Designing a nanobody against 6-carboxy-5,6,7,8-tetrahydropterin synthase

The target was 6-carboxy-5,6,7,8-tetrahydropterin synthase from Acidobacteriota, or possibly one domain of it: MTRRYQFAASHRLHSDQLSAEENRSLYGKCNNPYGHGHNYVVEVSVRGPVDEATGRTVDIVLLDELVRREVVQPFDHRNLNAEVDAFTKAVATSENLGFEICRRLKRNWKEVFPGEWPKLEKIRIGETARNIFEVGADEIE

The starting binder was a nanobody of 115 residues: QVQLQESGGGLVQPGGSLRLSCAASGSTSSVDGYGWYRQPPGKQREWVATIWDDGETYYADSVKGRFAISRDNAKNTVYLQMNDLKPEDTAVYYCNADIGLSDSWGQGTQVTVSS

Co-folded model of the target and the binder:
């Protein structure tokens, strides 16, 4: 089962390990010192047996509350570089944002879903129609 | 592949303590974190505690303040120190290794808390 979420955030793509010219060439408009905004779409894929009482693989209310608390609320209307600790040292690319989302969901998953099921399967993040990144291995079940 | 072997289970009186060990072998450098689950009699397996590769620890509410997870990286061994044990802690305890979005399980060790 896959649930879709959205948030808007700003960032600057910049590496202190690169020259100003290298940063501009590599990141282009996203190296703007005043930041650059995106609407992000996050897809959270969950795996598990279908619950006989509900007909679902996951309690959607619990999943939505977890994602809202750990992902949407911390990032929505935020500058990722200034307001998210994970990006004080890491470049706030879609790839690194995807890894951070996965980390936050994994670290808090078992407090919400303490059973063996459901399991987090993958995260897919898109910032434009063409920029999509996916975190997690597809498992052969 | 990561193989996990639990040990340290047994019979203990209420209020007692027990330390579980989990020896990990194989491709352990790929493990993001280790954890403990338990399966009480007639119930589904439930999460107990996790220790991540950066040393952060997380606990189920039912064990907070009584249980402590730790690891010895030199021995590739994860521990669960269980204090102030209660009859409701009676279960088969399983070690778990989190490898990306997958996991590996041990065979389990029985813990019985009875008066």
């Amino acid at each position: 089962m896959t649930r879709r979420y959205q948030f808007a955030a700003s960032h600057r793509l910049h590496s202190d390990q690169l020259s100003a010219e290298e940063n501009r060439s590599l990141y282009g408009k996203c190296n703007n010192p005043y930041g650059h905004g995106h609407n992000y779409v996050v897809e959270v894929s969950v795996r598990g047996p279908v619950d006989e009482a509900t007909g679902r693989t996951v309690d959607i209310v619990l999943l939505d509350e977890l994602v809202r608390r750990e992902v949407v609320q911390p990032f929505d209307h935020r500058n990722l570089n200034a307001e998210v600790d994970a990006f004080t040292k890491a470049v706030a690319t879609s790839e690194n944002l995807g890894f951070e989302i996965c980390r936050r969901l994994k670290r808090n998953w078992k407090e919400v879903f303490p059973g063996e099921w459901p399991k987090l399967e993958k995260i897919r993040i898109g910032e434009t129609a063409r920029n999509i990144f996916e975190v997690g291995a597809d498992e052969i079940e | 592949q990561v193989q996990l072997q639990e040990s340290g289970g047994g019979l203990v009186q209420p209020g007692g303590s027990l330390r579980l060990s989990c020896a990990a072998s194989g491709s352990t450098s790929s493990v993001d974190g280790y954890g403990w689950y338990r399966q009480p009699p007639g119930k589904q397996r439930e999460w107990v505690a996790t220790i991540w590769d950066d040393g952060e620890t997380y606990y189920a509410d039912s064990v907070k303040g009584r249980f402590a997870i730790s690891r010895d990286n030199a021995k590739n061994t994860v521990y669960l120190q269980m204090n102030d044990l209660k009859p409701e802690d009676t279960a088969v305890y399983y070690c778990n290794a989190d490898i990306g979005l997958s996991d590996s399980w041990g065979q389990g060790t029985q813990v019985t808390v009875s008066s």

Residues are numbered sequentially along each chain, not by an antibody scheme. Every statement about binding rests on a computed assessment of predicted structures, and nothing was measured.

The site centered on a helical stretch of the target bearing the basic residues R103, K106, R107 and K110, along with E111. It continued over a loop at P114 to strand residues including K119, L120, E121 and G136. The nanobody met it with all three CDR loops and with its framework, where W47 lay against target K110, E111 and P114.

Round 1 tested D32N in CDR1, where the aspartate formed a salt bridge with target K106. The change was predicted to weaken binding greatly, and the nanobody could no longer be placed reliably. Asparagine is about the size of aspartate but neutral, so the lost charge was the likely cause.

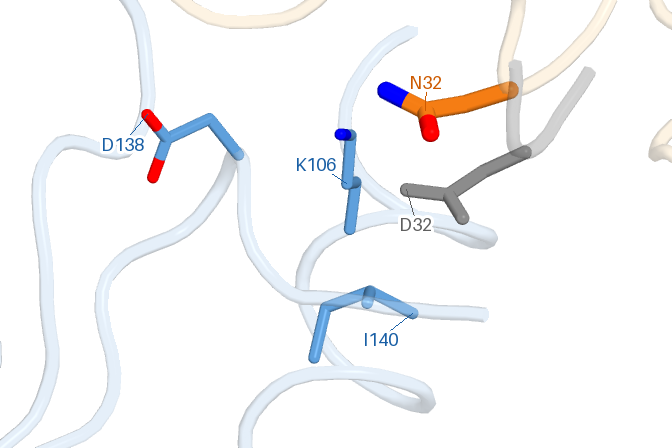
D32N is shown with the old side chain in gray, the new one in orange and target K106, D138 and I140 in blue. Dashes in these pictures mark polar contacts in a single prediction; a bond that most other predictions lack is treated as absent in the text.

Round 2 made D98Y in CDR3, replacing another aspartate paired with target K106. Predicted affinity was far lower than for the starting design. No dependable pose emerged, and lost charge, added bulk or both may have been responsible.

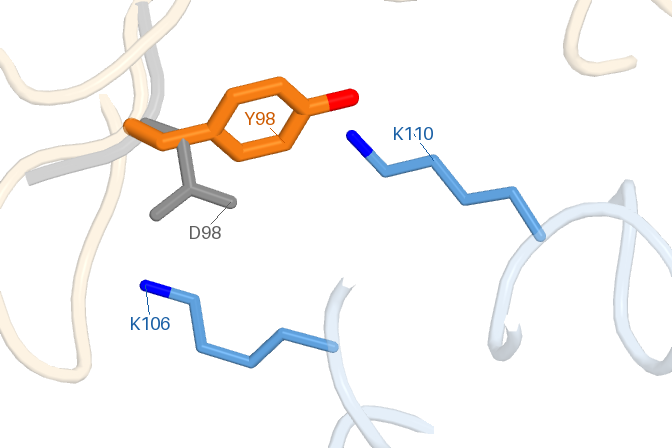
D98Y is laid onto the earlier pose beside target K106 and K110.

Round 3 combined W52L+E56S+L101F+S102G. In CDR2, W52 had rested on target K106 and R107, and E56 had paired with target R103 and R107. In CDR3, L101 had touched target K106, L120, E121 and G136, while S102 had no consistent partner. The set was computed to be strongly unfavorable. It gave no trustworthy model of the complex, and no single change could be blamed.

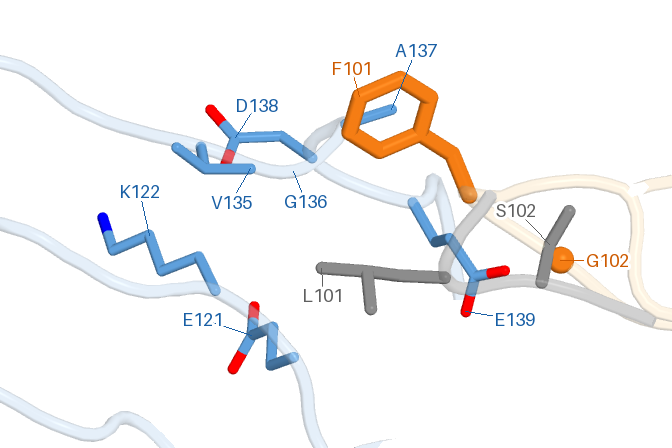
L101F+S102G is laid onto the earlier pose near target E121, K122 and V135 through E139.

Round 4 tried D54Y at a CDR2 aspartate that bridged to target R103 and R107. This variant was predicted to bind much worse, leaving the starting design as the running best. Its placement was uncertain, but a large neutral ring probably made a poor substitute for an acid beside these arginines.

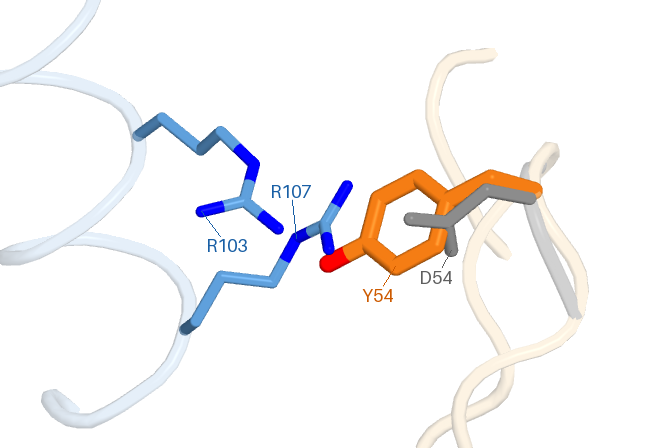
D54Y is laid onto the earlier pose with target R103 and R107.

Round 5 introduced T50Q in CDR2, where the threonine only grazed target K110. The change was predicted to improve binding and entered the running best. Glutamine lay against K110, suggesting that its longer polar side chain spanned a gap that threonine had left.

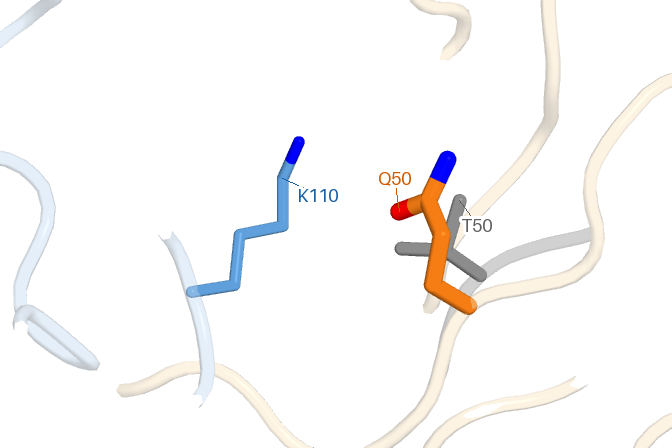
T50Q is shown beside target K110.

Round 6 made D103E in CDR3, at an aspartate salt-bridged to target K119. Predicted affinity was higher, and the change was carried forward with T50Q. Glutamate kept the bridge and also packed against the lysine, probably helped by its extra methylene. Elsewhere, binder Q50 gained a hydrogen bond to target K110 and binder S102 another to the backbone of target A137, while binder Y37 lost contact with K110.

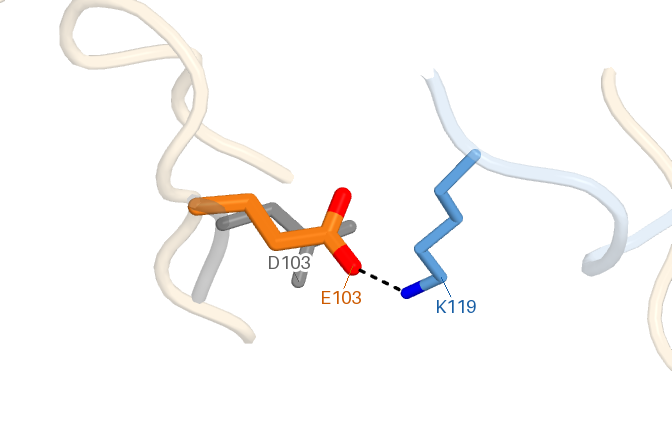
D103E is shown beside target K119.

Round 7 combined Y34M+Y58K+D98E+S102R. Y34 in CDR1 had no steady partner, and Y58 in CDR2 leaned on target R107. Binder D98 by now paired with target K110, and binder S102 bonded to the backbone of target A137. Together the changes were predicted to strengthen binding, and all four joined the running best.

Binder M34 remained without a steady partner. K58 formed hydrogen bonds to target N108 and the R107 backbone, and it both packed and paired with target E111. Binder E98 lay along target K106 and bridged to both K106 and K110, while binder R102 touched target A137 and paired with D138. Better charge matching was a plausible explanation, although this round could not assign the credit.

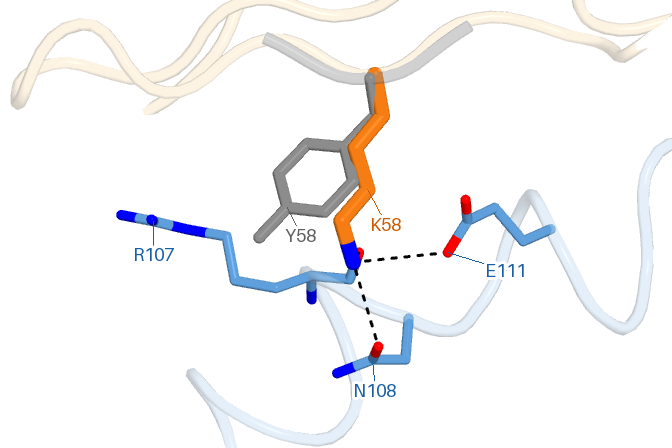
Y58K is shown with target R107, N108 and E111.

Round 8 tested L101P. This CDR3 leucine now nestled among target C102, K106, L120, E121, K122, V135, G136 and A137. The change was predicted to impair binding severely. Proline touched only target D138, the nanobody shifted, and the bridge from binder D32 to target K106 disappeared. The leucine had probably anchored the pose between helix and strands, in a space that proline could not fill.

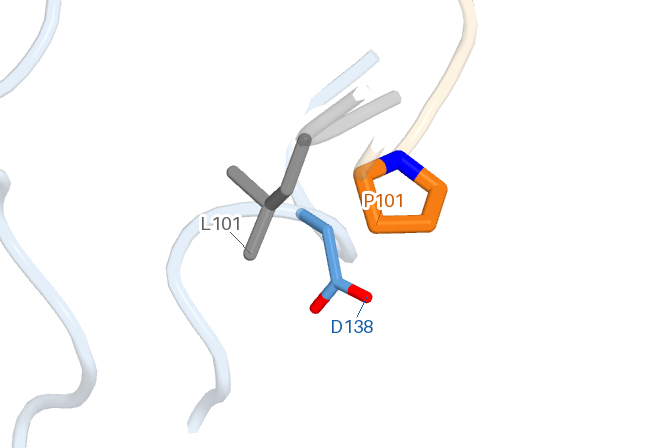
L101P is shown near target D138, with the old binder laid onto the new pose.

Round 9 tried W52S in CDR2, where the tryptophan lay against target R107. The variant was predicted to bind worse. Serine scarcely reached the arginine, and binder D53 lost its bridge to it. The broad indole ring may have both covered R107 and held it near the surrounding acids.

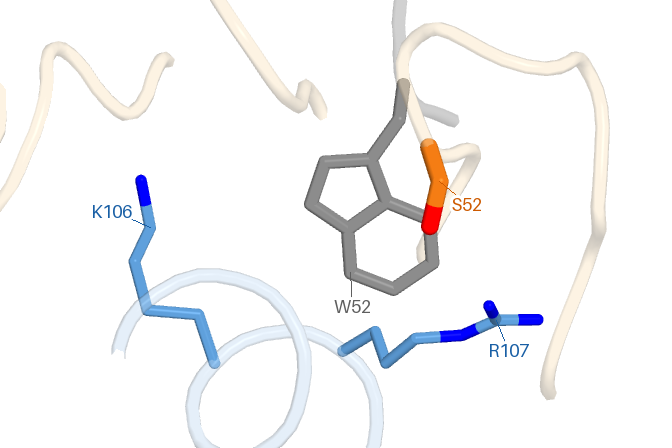
W52S is shown with target K106 and R107.

Round 10 made D53T, replacing a CDR2 acid paired with target R107. Predicted affinity was essentially unchanged, and the running best stood. Threonine made no lasting contact, while binder N96 gained a hydrogen bond to target K110. The bridge seemed dispensable, perhaps because binder D54 and E56 already engaged the same arginine.

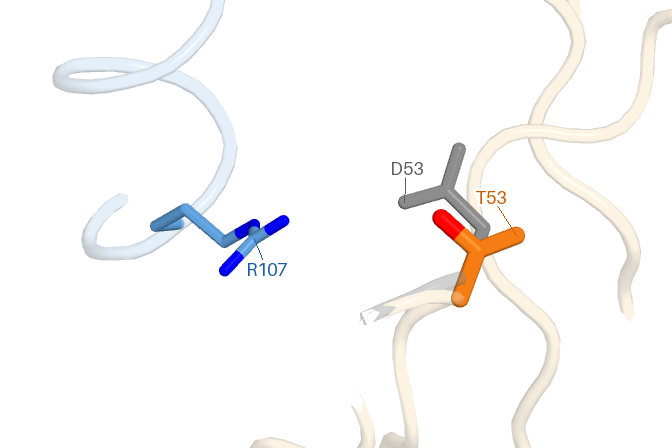
D53T is shown beside target R107.

Round 11 shortened another CDR2 partner of target R107 with E56D. The change was computed to be about neutral and was not kept. Aspartate still formed the salt bridge, so either length apparently sufficed.

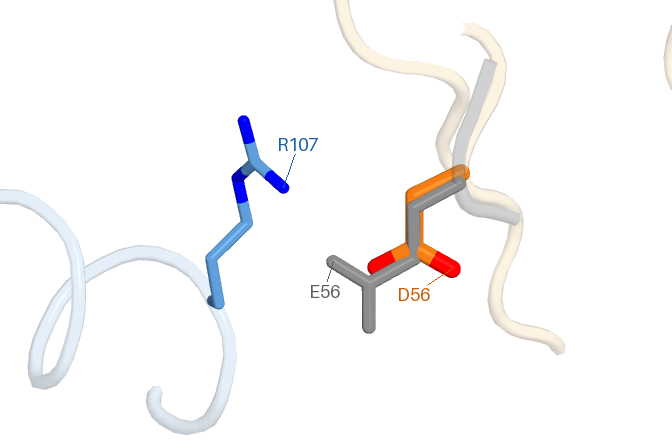
E56D is shown beside target R107.

Round 12 returned to the bridge between binder D53 and target R107 with D53E. The variant was predicted to bind about as well as the running best, which stayed in place. Glutamate preserved the pairing, but as with threonine, the choice of side chain here seemed to matter little.

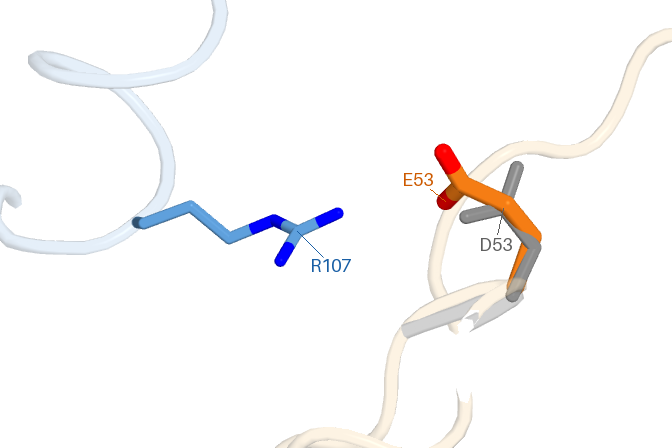
D53E is shown beside target R107.

Round 13 tested G100P in CDR3, where the glycine backbone formed a hydrogen bond with target K106. This was predicted to weaken binding. Proline touched target I140 instead, and binder E98 no longer packed against K106. The rigid ring probably disturbed the loop shape that fitted around the lysine.

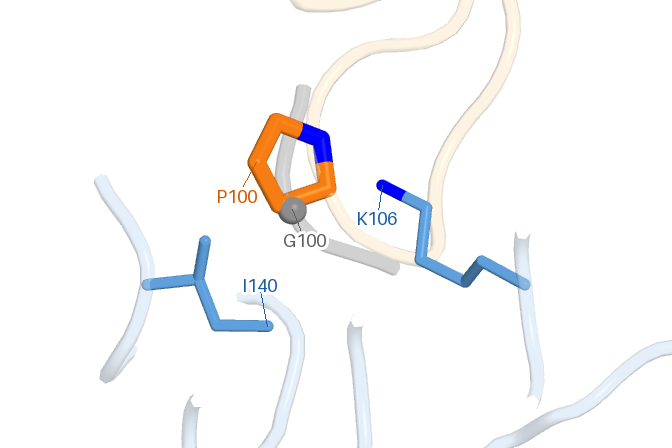
G100P is shown with target K106 and I140.

Round 14 restored the original aspartate with E98D, where glutamate had lain along target K106 and bridged to K106 and K110. Predicted affinity held about level, and E98 was retained. Aspartate bridged only to K110, but binder Q50 and N96 gained hydrogen bonds to that lysine and binder W52 regained contact with K106. These adjustments may have offset the shorter reach.

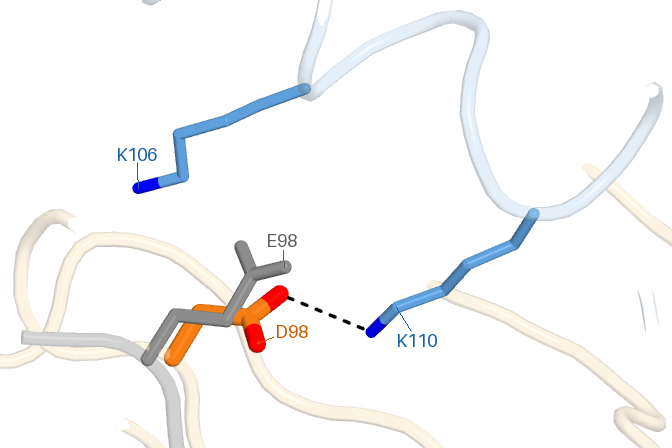
E98D is shown with target K106 and K110.

Round 15 tried the reversion R102S, removing an arginine that touched target A137 and paired with D138. The effect on binding was computed to be negligible, and R102 stayed. Serine formed a hydrogen bond to the D138 backbone, and the salt bridge appeared to be unnecessary.

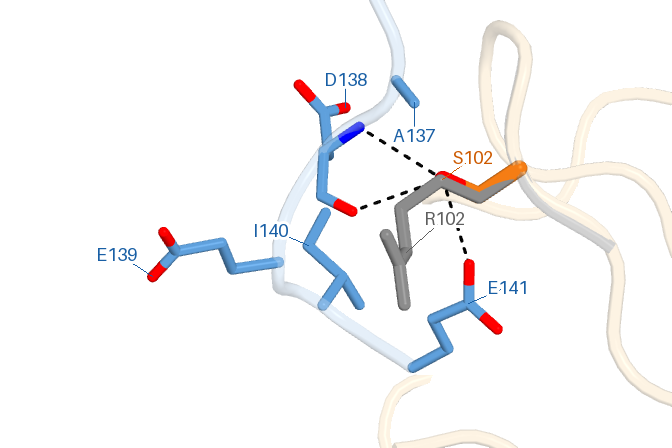
R102S is shown along target A137 through E141.

Round 16 made L101S at the leucine lodged between the target's helix and strands. Predicted affinity was far lower. Serine touched only target D138 and the pose moved, breaking the bridge from binder D32 to target K106 and a backbone hydrogen bond from binder R45 to target E116. Since flexible serine behaved like rigid proline, the loss of leucine's hydrophobic bulk was the likelier shared cause.

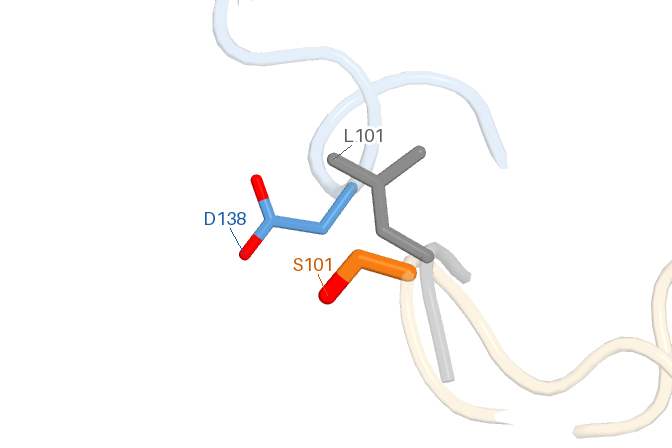
L101S is shown near target D138, with the old binder laid onto the new pose.

Round 17 introduced E98W at the acid bridging target K106 and K110. The change was computed to be unfavorable. Tryptophan still lay against K106 but could form no salt bridge, and binder E103 switched from target K119 to K110. Taken with D98Y and E98D, this suggested that the position suited an acid better than an aromatic ring.

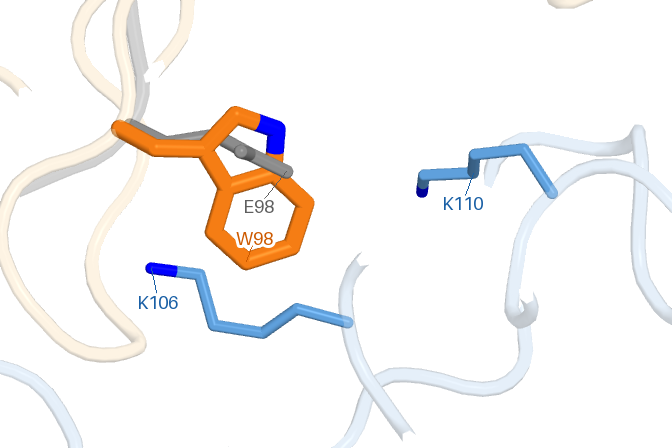
E98W is shown with target K106 and K110.

Round 18 tested R102L at the arginine contacting target A137 and D138. It was predicted to leave binding much the same and was not adopted. Leucine rested on target A137 and E141, and this target loop seemed to accept basic, small polar and hydrophobic neighbors alike.

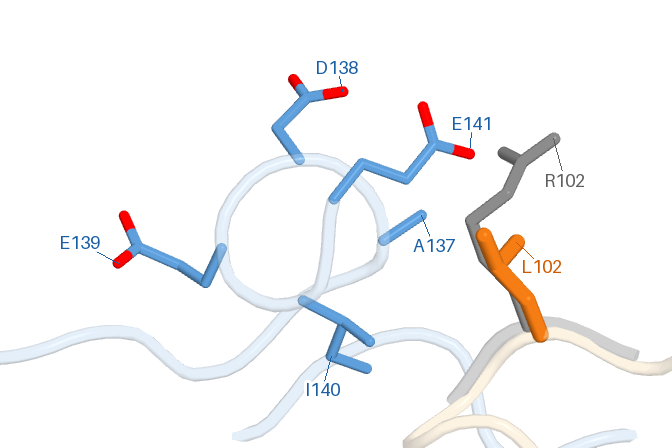
R102L is shown along target A137 through E141.

The best design overall came from round 7 and carried Y34M+T50Q+Y58K+D98E+S102R+D103E. It was predicted to bind far better than the start, although its modelled interface was only moderately confident.

Its sequence was: QVQLQESGGGLVQPGGSLRLSCAASGSTSSVDGMGWYRQPPGKQREWVAQIWDDGETKYADSVKGRFAISRDNAKNTVYLQMNDLKPEDTAVYYCNAEIGLRESWGQGTQVTVSS

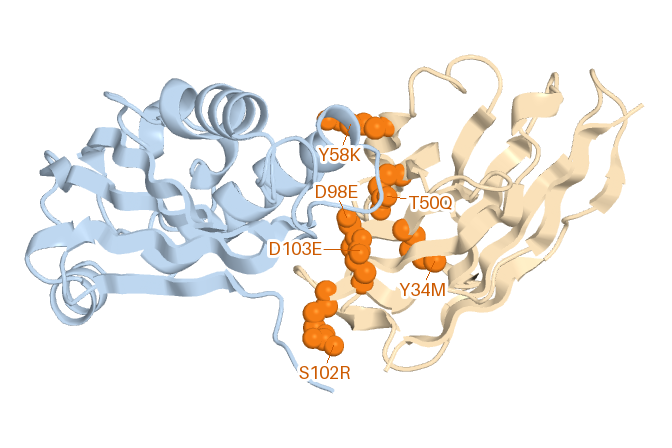
The whole final complex is shown with the target in pale blue, the binder in pale orange and the side chains that differ from the start as orange spheres.

Against this target, the predictions favored a hydrophobic anchor combined with acids facing the basic residues. On the binder, that meant leucine at 101 between helix and strands, aspartate at 32 for target K106, aspartate at 54 for target R107, and either acid at 98 near target K106 and K110. They also favored tryptophan at 52 and glycine at 100, along with the longer reach of glutamine at 50 toward target K110 and glutamate at 103 toward target K119. Lysine at 58, facing target E111, was a plausible contributor, since undoing D98E or S102R singly made little difference, but it was never tested alone. Framework Y37, R45 and W47 also contacted the target but were never varied.

Binder positions 53 and 102 tolerated the side chains tried, and 56 accepted either acid. The predictions argued against neutralizing binder D32, placing aromatic rings at 54 or 98, shrinking W52 or L101, and putting proline at 100 or 101.